The target is a bacterial EthD domain-containing protein. The site in question is a mostly helical patch, with a loop residue and a little strand alongside, that mixes aromatic, small nonpolar and charged side chains.

Target sequence: MVKLTVLYNLPPDRDAEEFVRWRTTTHQEENAGMPGVIKTDFYIAVNEPDGTPPRYRYITEVWWETMEELRAAFYDPEVQAQLAKDGETFTDRLFLISEEIVTTDN

The starting binder is an antibody Fv: VH: QITLKESGPTLVKPTQTLTLTCTFSGFSLPTVDMADSWIRQPPGKALEWLALINLFGYSRNNPSLKSRLTVTKDTSKNQVVLTMTNMDPVDTATYYCARSETYFYFEYWGQGTLVTVSS VL: DIQMTQSPSSLSTSVGDRVTITCRASQGIDKWLAWYQQKPGKAPKLLIYEASRLQSGVASRFSGSGSGTDFTFTISSLQPEDVATYFCQQYDKFPTTFGQGTKLEIK

The two are predicted to dock like this:
Amino acid sequence: MVKLTVLYNLPPDRDAEEFVRWRTTTHQEENAGMPGVIKTDFYIAVNEPDGTPPRYRYITEVWWETMEELRAAFYDPEVQAQLAKDGETFTDRLFLISEEIVTTDN
Amino acid sequence: QITLKESGPTLVKPTQTLTLTCTFSGFSLPTVDMADSWIRQPPGKALEWLALINLFGYSRNNPSLKSRLTVTKDTSKNQVVLTMTNMDPVDTATYYCARSETYFYFEYWGQGTLVTVSS
Amino acid sequence: DIQMTQSPSSLSTSVGDRVTITCRASQGIDKWLAWYQQKPGKAPKLLIYEASRLQSGVASRFSGSGSGTDFTFTISSLQPEDVATYFCQQYDKFPTTFGQGTKLEIK
């Protein structure tokens, strides 16, 4: 399996509660509907026990069976156009594309 | 600065297939958002976007013409090719190729080529 | 498809005058609108993107404003070389669509 990981923060003036509501409804459905998606998860990173905040507060992960499927979905012109528009607002973000090397289910 | 030039037939009969080539010359640093489009303008009418192909070779067609259009890319020749099947007199237009570097607005245009479809 | 409606369809005015052209989208497109200038027999030239941002090398007399559905293009002081047809383009949703144009002439 292969995955796309997006690590990001909100702009300082963005309402976090409103964002999370949108992200967990409309946008989650959009991510899940991408061609070939096996699984998609949204995470909110937590502070360390001493209150230190994470470098990135929000995490989106999307899985595909093959790298070919991931690239076809991620590099789709409409997806790339939306990512470019999102970059006007979400300037603090990181994209990682990863290949699963080993996995263990317990 | 890049330059775009359309080439291909200027007269096509109804039902024939049109093939147009856009040739790029000059230097431009590619961006991940880069896409090359075909856009047409019937005489006296608005521009109509037809199709695009991005840096990664993925394409999209205007839904109104989807089955008639194919866009391909030949990076070794710096060319983008449009194929449009089953031409009709209503397809008479000036055909442009254009490049967008961000957000699908078009910074660079070819000079255009008039394609006339008639018996 | 998002329909773009421009007004006026044509305009005749004097050198030095302020020119205003409007563009209306059939649904909200945020700021994802561009303006083009097209002279007879030539390809369009990009003037403005993101509704209000001036393309590099474009004269400062050109400006744009608006968001959502209603957009305005302005030439602060008309010059002879500005005789052309002007188009808006929405690029919020596929397929990208263009207005019918406004033909600008000098009296």

Binder residues carry a VH or VL prefix, and unprefixed ones belong to the target. Numbering runs sequentially along each chain rather than by an antibody scheme. Each design is built on and compared with the reference, the best design so far. All structures and outcomes here are computed, not measured in a lab.

The starting design has no reliable pose, so its contacts are unknown. What happens with VL Asp92 to Leu, in CDR-L3?

Prediction: Trading the charge for a hydrocarbon is expected to hurt. The pose remains uncertain, leaving no contacts to explain why.

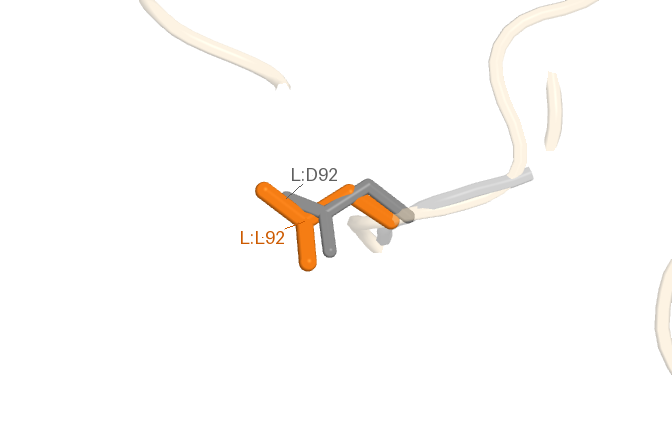
VL Asp92 to Leu, with the old binder overlaid on the new pose; old side chains are gray, new ones orange and target residues blue, though none is close enough to appear here. Dashes in these pictures mark polar contacts in a single prediction; only those that persist from model to model count as bonds in the text.

What about VL Phe94 to His, a smaller, more polar ring in the same loop?

Prediction: Predicted affinity falls, and the binder still has no settled position.

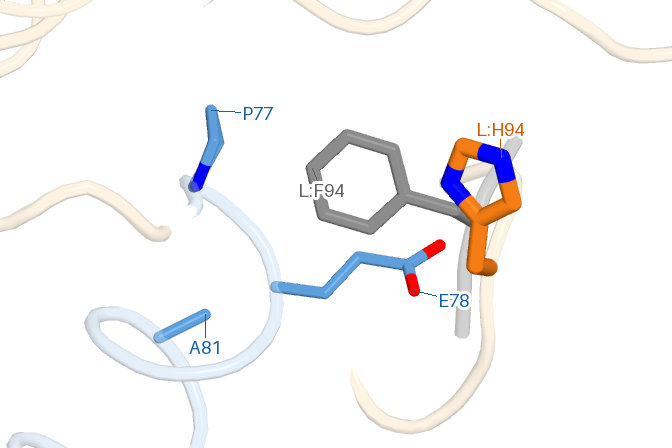
VL Phe94 to His, with target Pro77, Glu78 and Ala81.

How does VH Ser59 to Asn, in CDR-H2, fare together with VL Trp32 to Leu, in CDR-L1?

Prediction: This is a poorer predicted binder. Its placement is unreliable, and either substitution could be responsible.

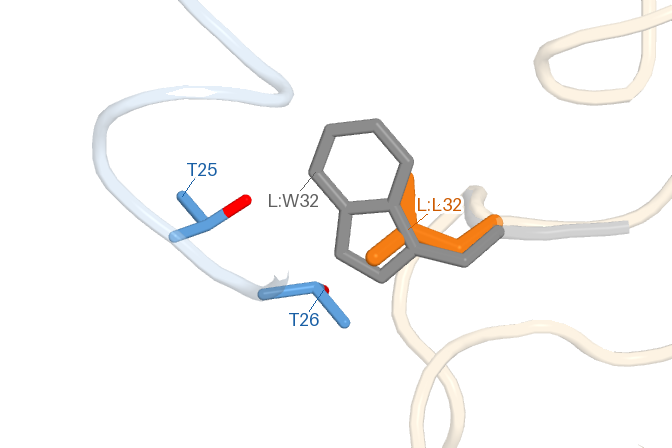
VL Trp32 to Leu, with target Thr25 and Thr26 and the old binder overlaid on the new pose.

What comes of two modest enlargements, VH Val32 to Leu in CDR-H1 and VL Phe94 to Tyr?

Prediction: The pair comes out behind in the prediction, again with no dependable interface to interpret.

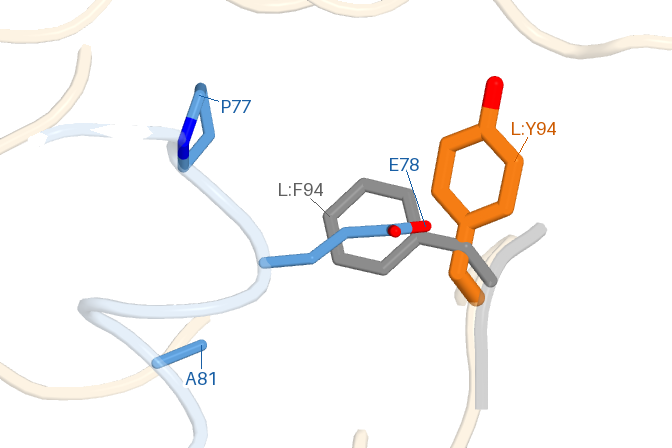
VL Phe94 to Tyr, with target Pro77, Glu78 and Ala81.

What does VH Leu52 to Phe do in CDR-H2?

Prediction: The added ring is expected to hurt, and the pose stays unresolved.

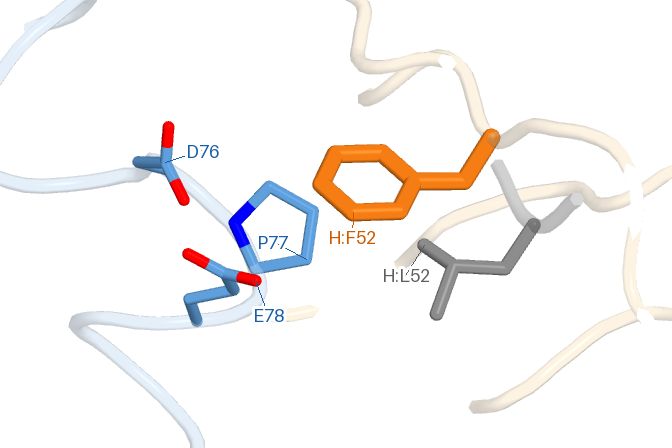
VH Leu52 to Phe, with target Asp76, Pro77 and Glu78.

What does VH Asp33 to Phe do in CDR-H1?

Prediction: Predicted affinity rises, and this design becomes the reference. The binder now takes a defined pose, with the new ring against target Leu83 and Ala84. A carboxylate is costly to bury beside nonpolar side chains, so phenylalanine probably both removes that penalty and adds useful packing.

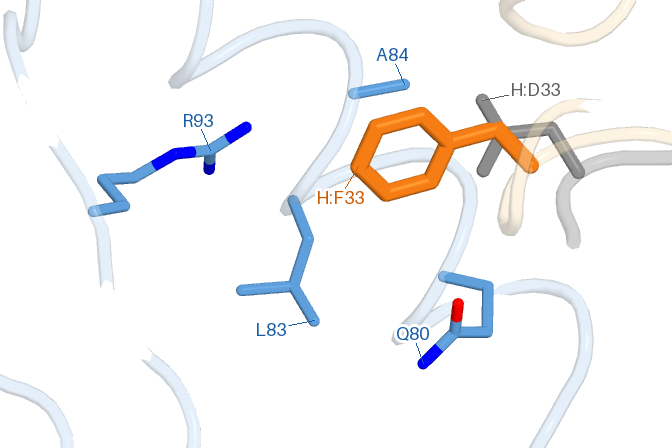
VH Asp33 to Phe, with target Gln80, Leu83, Ala84 and Arg93.

In this reference, VH Phe33 meets Leu83 and Ala84, VH Tyr58 in CDR-H2 lies across Arg71, Ala72, Tyr75 and Pro77, and VH Phe104 in CDR-H3 touches Ala81. What follows from VH Phe33 to Leu, VH Tyr58 to Val and VH Phe104 to Trp?

Prediction: Predicted affinity falls sharply, and the defined pose is lost. Valine is probably too short to cover the tyrosine's patch, and tryptophan may crowd the helix, but the three effects cannot be separated.

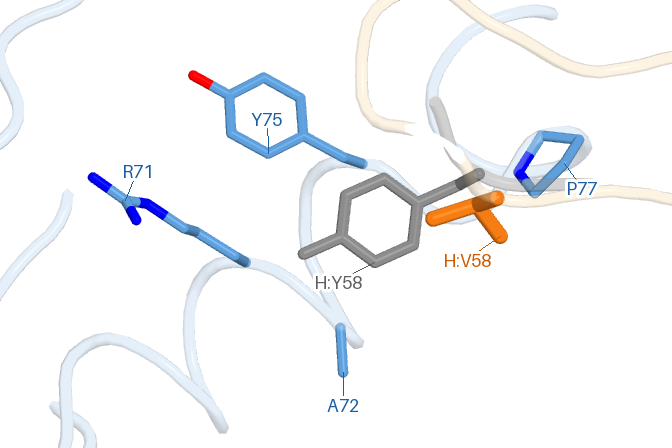
VH Tyr58 to Val, with target Arg71, Ala72, Tyr75 and Pro77.

What if VH Phe33 to Leu is paired with VH Tyr103 to Ile? The phenylalanine rests on Leu83 and Ala84, and the CDR-H3 tyrosine on Ala81, Ala84 and Lys85.

Prediction: Predicted affinity is about level, so the reference stays. VH Leu33 touches Gln80 and Ala84, while VH Ile103 shifts to Pro77 and Ala81. Smaller hydrophobic side chains seem able to find comparable packing along this helix.

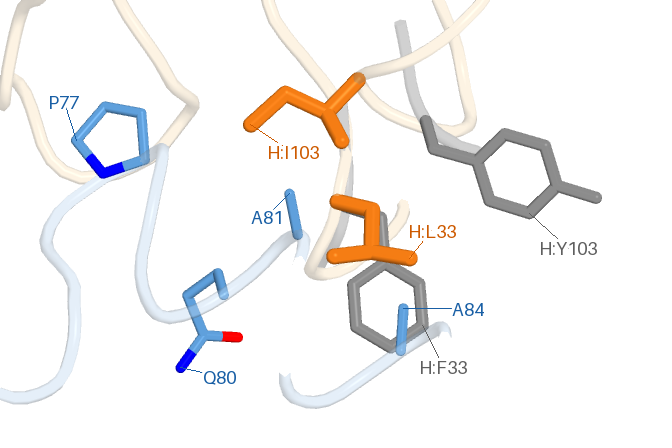
VH Tyr103 to Ile and VH Phe33 to Leu, with target Pro77, Gln80, Ala81 and Ala84 and the old binder overlaid on the new pose.

In CDR-H2, VH Phe56 leans on Tyr75, while VH Arg60 touches Pro77 and forms salt bridges with Asp76 and Glu78. How do VH Phe56 to Met and VH Arg60 to Asn compare?

Prediction: The design roughly ties in the prediction and is not carried forward. Methionine keeps the Tyr75 contact, and asparagine keeps Pro77 without the salt bridges. Elsewhere, VH Phe33 gains Gln80 and VH Tyr58 loses Pro77. The salt bridges may be worth little, as is common where water competes for the charges.

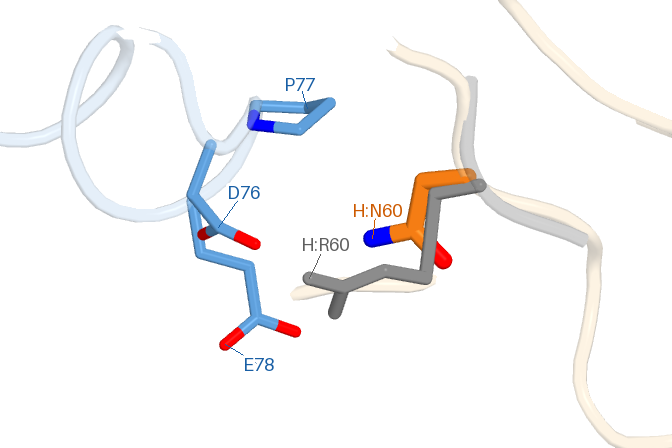
VH Arg60 to Asn, with target Asp76, Pro77 and Glu78.

VH Val32 only grazes Gln80, VH Phe56 contacts Tyr75, and VL Tyr91 in CDR-L3 hydrogen bonds to Lys85 through its backbone. What is the effect of VH Val32 to Ser, VH Phe56 to Ile and VL Tyr91 to Asp?

Prediction: This is a far poorer predicted binder, with no trustworthy pose. Removing two rings while adding polarity may cost packing or unsettle the loops, though no single cause can be identified.

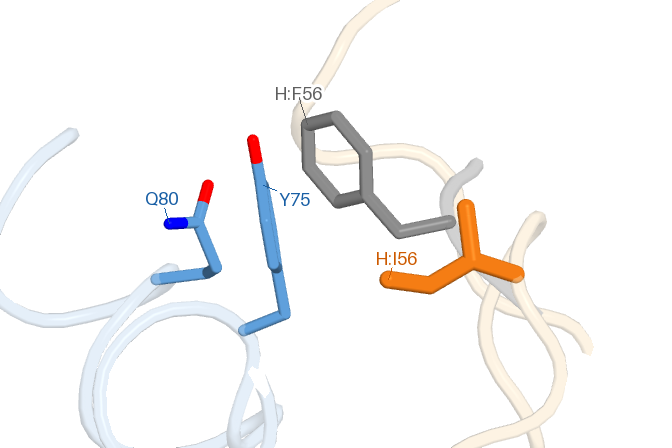
VH Phe56 to Ile, with target Tyr75 and Gln80.

VH Phe33 sits against Leu83 and Ala84, and VH Phe104 against Ala81. What happens with VH Phe33 to Trp and VH Phe104 to Tyr?

Prediction: The pair is expected to hurt badly, and the binder can no longer be placed reliably. Both substitutions add bulk and a polar group, which this nonpolar stretch of helix may not accommodate.

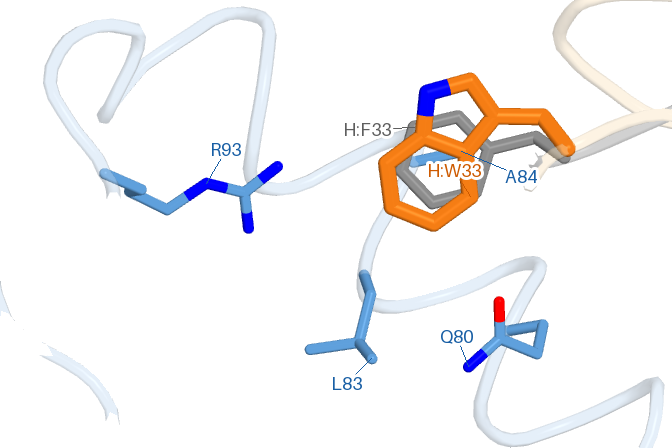
VH Phe33 to Trp, with target Gln80, Leu83, Ala84 and Arg93.

What about VH Val32 to Met, VH Phe56 to Tyr and VL Phe94 to Met? The valine brushes Gln80, and the phenylalanines contact Tyr75 and Glu78, respectively.

Prediction: The trio comes out ahead in the prediction and becomes the reference. VH Met32 reaches Phe74 and Phe95, VH Tyr56 stays on Tyr75, and VL Met94 covers Pro77 as well as Glu78, although VL Tyr91 loses its backbone hydrogen bond to Lys85. The flexible methionines plausibly help by reaching more nonpolar surface, but the credit belongs to the set.

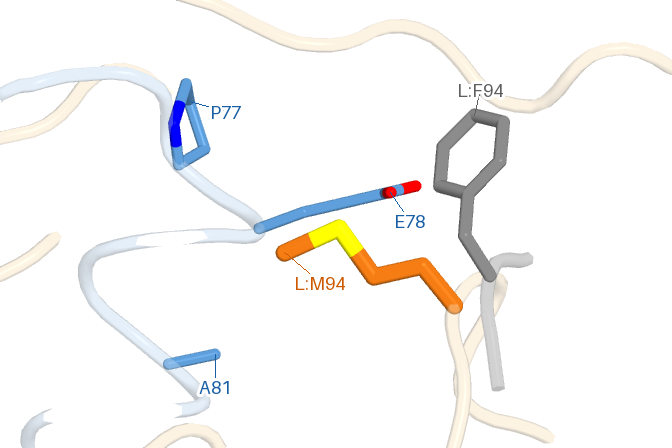
VL Phe94 to Met, with target Pro77, Glu78 and Ala81.

CDR-H2 now places VH Leu52 on Pro77, VH Tyr56 on Tyr75, and VH Tyr58 across Arg71, Ala72, Tyr75 and Pro77. Where do VH Leu52 to Asn, VH Tyr56 to Phe and VH Tyr58 to Ser lead?

Prediction: Predicted affinity falls steeply, and the pose becomes uncertain. An earlier reference held its pose with VH Phe56, so the likelier cause is the two small polar replacements, which remove nonpolar cover around Pro77.

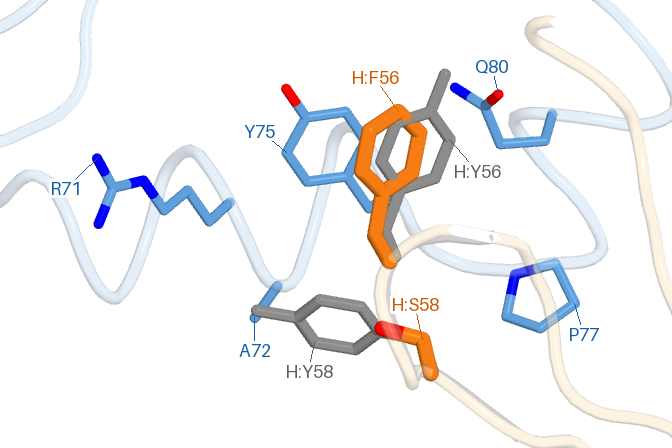
VH Tyr58 to Ser and VH Tyr56 to Phe, overlaid on the earlier pose, with target Arg71, Ala72, Tyr75, Pro77 and Gln80.

How do VH Phe33 to Leu and VH Tyr103 to Ile fare on the current reference? Here the phenylalanine touches Gln80, Leu83 and Ala84, and the tyrosine touches Ala81.

Prediction: This time the pair is expected to hurt. VH Leu33 keeps Gln80 and Ala84 but misses Leu83, while VH Ile103 meets Ala81 and Lys85. VH Met32 also loses Phe74, VH Arg60 loses its packing against Glu78, and VL Arg53 loses a salt bridge to Glu88. Since the same pair was neutral before, its cost may come from disturbing neighbors such as the newer VH Met32.

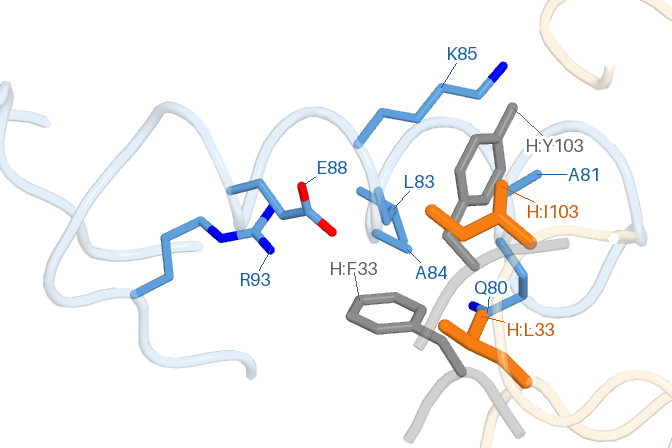
VH Tyr103 to Ile and VH Phe33 to Leu, with target residues including Gln80, Ala81, Leu83, Ala84 and Lys85.

VH Tyr56 contacts Tyr75, VH Tyr58 spans Arg71, Ala72, Tyr75 and Pro77, and VL Met94 covers Pro77 and Glu78. What results from VH Tyr56 to Trp, VH Tyr58 to Gln and VL Met94 to Ile?

Prediction: The design comes out far behind in the prediction. Tryptophan retains Tyr75, but glutamine gives up Arg71 and Ala72, isoleucine gives up Pro77, and VH Arg60 parts from Glu78. Thinner packing is a likely cause, and it fits the other designs that remove the VH Tyr58 ring.

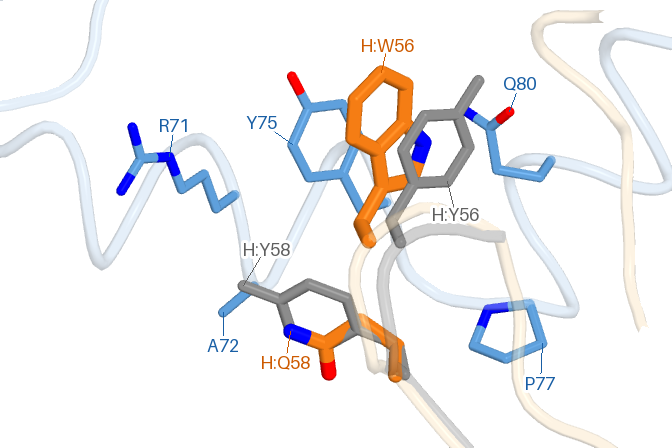
VH Tyr58 to Gln and VH Tyr56 to Trp, with target Arg71, Ala72, Tyr75, Pro77 and Gln80.

In CDR-H3, VH Tyr103 touches Ala81, and VH Phe104 now has no consistent target contact. What do VH Tyr103 to Ile and VH Phe104 to Leu do?

Prediction: This is a better predicted binder and the new reference. VH Ile103 lies against Pro77, Gln80 and Ala81, and VH Leu104 against Ala81, Ala84 and Lys85. Together, the branched side chains seem to fit around the helix's small alanines more closely than the two rings do.

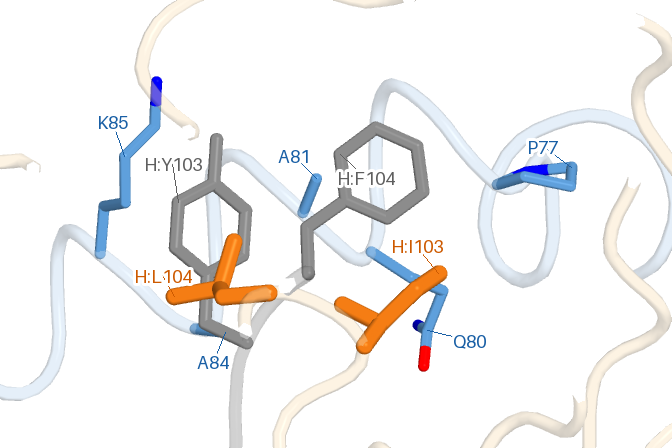
VH Tyr103 to Ile and VH Phe104 to Leu, with target Pro77, Gln80, Ala81, Ala84 and Lys85.

VL Trp32 rests along Lys85 and Glu88, and VL Met94 along Pro77 and Glu78. What about VL Trp32 to Gln with VL Met94 to Tyr?

Prediction: Predicted affinity falls a long way. Glutamine hydrogen bonds to Glu88 in place of the ring's packing, tyrosine touches only Glu78, and VH Ile103 loses Pro77, Gln80 and Ala81. The substitutions may shift how the whole Fv sits, at a cost the hydrogen bond does not repay.

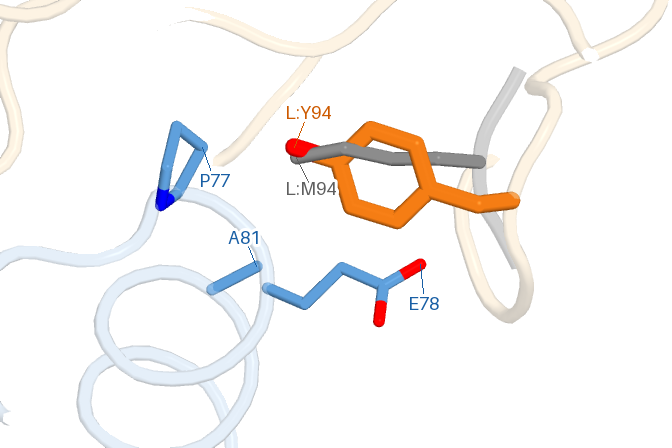
VL Met94 to Tyr, with target Pro77, Glu78 and Ala81.

VH Arg60 forms salt bridges with Asp76 and Glu78 and lies against Pro77 and Glu78, while VL Arg53 in CDR-L2 makes no lasting contact. What happens with VH Arg60 to Thr and VL Arg53 to Ser?

Prediction: Predicted affinity is essentially unchanged, and the reference stays. Threonine keeps the Pro77 contact, and serine has no stable partner. Once more, the salt bridges appear dispensable.

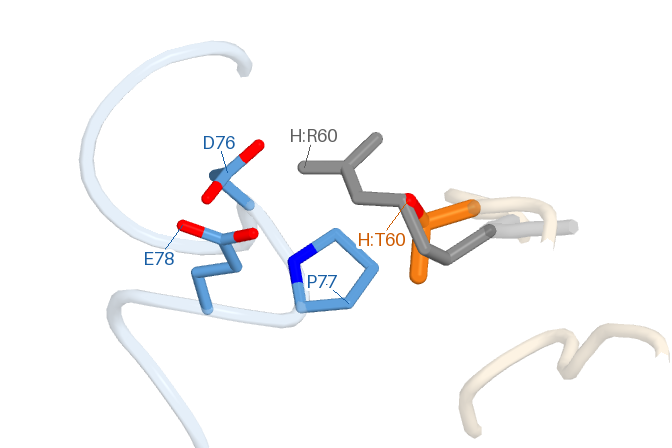
VH Arg60 to Thr, with target Asp76, Pro77 and Glu78.

The best design overall carries VH Val32 to Met, VH Asp33 to Phe, VH Phe56 to Tyr, VH Tyr103 to Ile, VH Phe104 to Leu and VL Phe94 to Met. It is a far better predicted binder than the start, and its interface is modelled with confidence.

Final sequence: VH: QITLKESGPTLVKPTQTLTLTCTFSGFSLPTMFMADSWIRQPPGKALEWLALINLYGYSRNNPSLKSRLTVTKDTSKNQVVLTMTNMDPVDTATYYCARSETILYFEYWGQGTLVTVSS VL: DIQMTQSPSSLSTSVGDRVTITCRASQGIDKWLAWYQQKPGKAPKLLIYEASRLQSGVASRFSGSGSGTDFTFTISSLQPEDVATYFCQQYDKMPTTFGQGTKLEIK

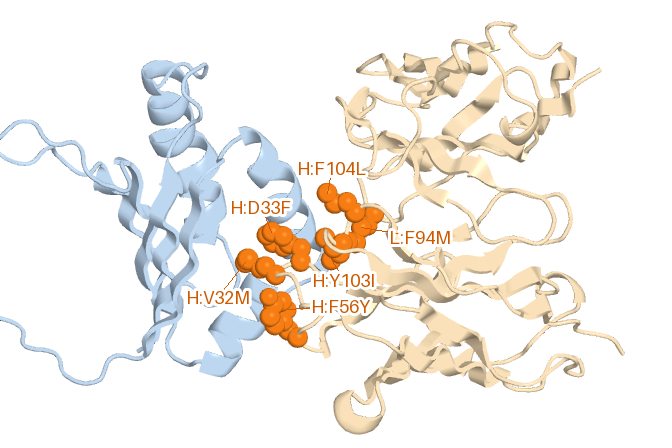
The final complex, with the target pale blue, the binder pale orange and side chains that differ from the start as orange spheres.

Against this target, the predictions favor well-fitted hydrophobic packing along the helical patch. The clearest case is VH Phe33 against Gln80, Leu83 and Ala84, the only gain traced to a single substitution. Evidence from combined substitutions favors a long, flexible VH Met32 reaching Phe74 and Phe95, branched VH Ile103 and VH Leu104 around Ala81, and VL Met94 joining VH Leu52 on Pro77.

The predictions also favor keeping broad rings at VH Tyr58, across Arg71, Ala72, Tyr75 and Pro77, and at VL Trp32, along Lys85 and Glu88, although neither is ever replaced alone. VH position 56 looks more forgiving, since phenylalanine, tyrosine and methionine all serve against Tyr75. Among the charges, VH Arg60 appears replaceable, while VL Asp92 looks worth keeping: leucine there is expected to hurt the starting design, and in the final model the aspartate holds Lys85 with a salt bridge and a backbone hydrogen bond.

The predictions argue against aspartate at VH position 33. With less certainty, because the substitutions come in groups, they also argue against enlarging the rings at VH positions 33 and 104, placing tyrosine at VL position 94, and swapping the broad nonpolar contacts of CDR-H2 for small or polar side chains.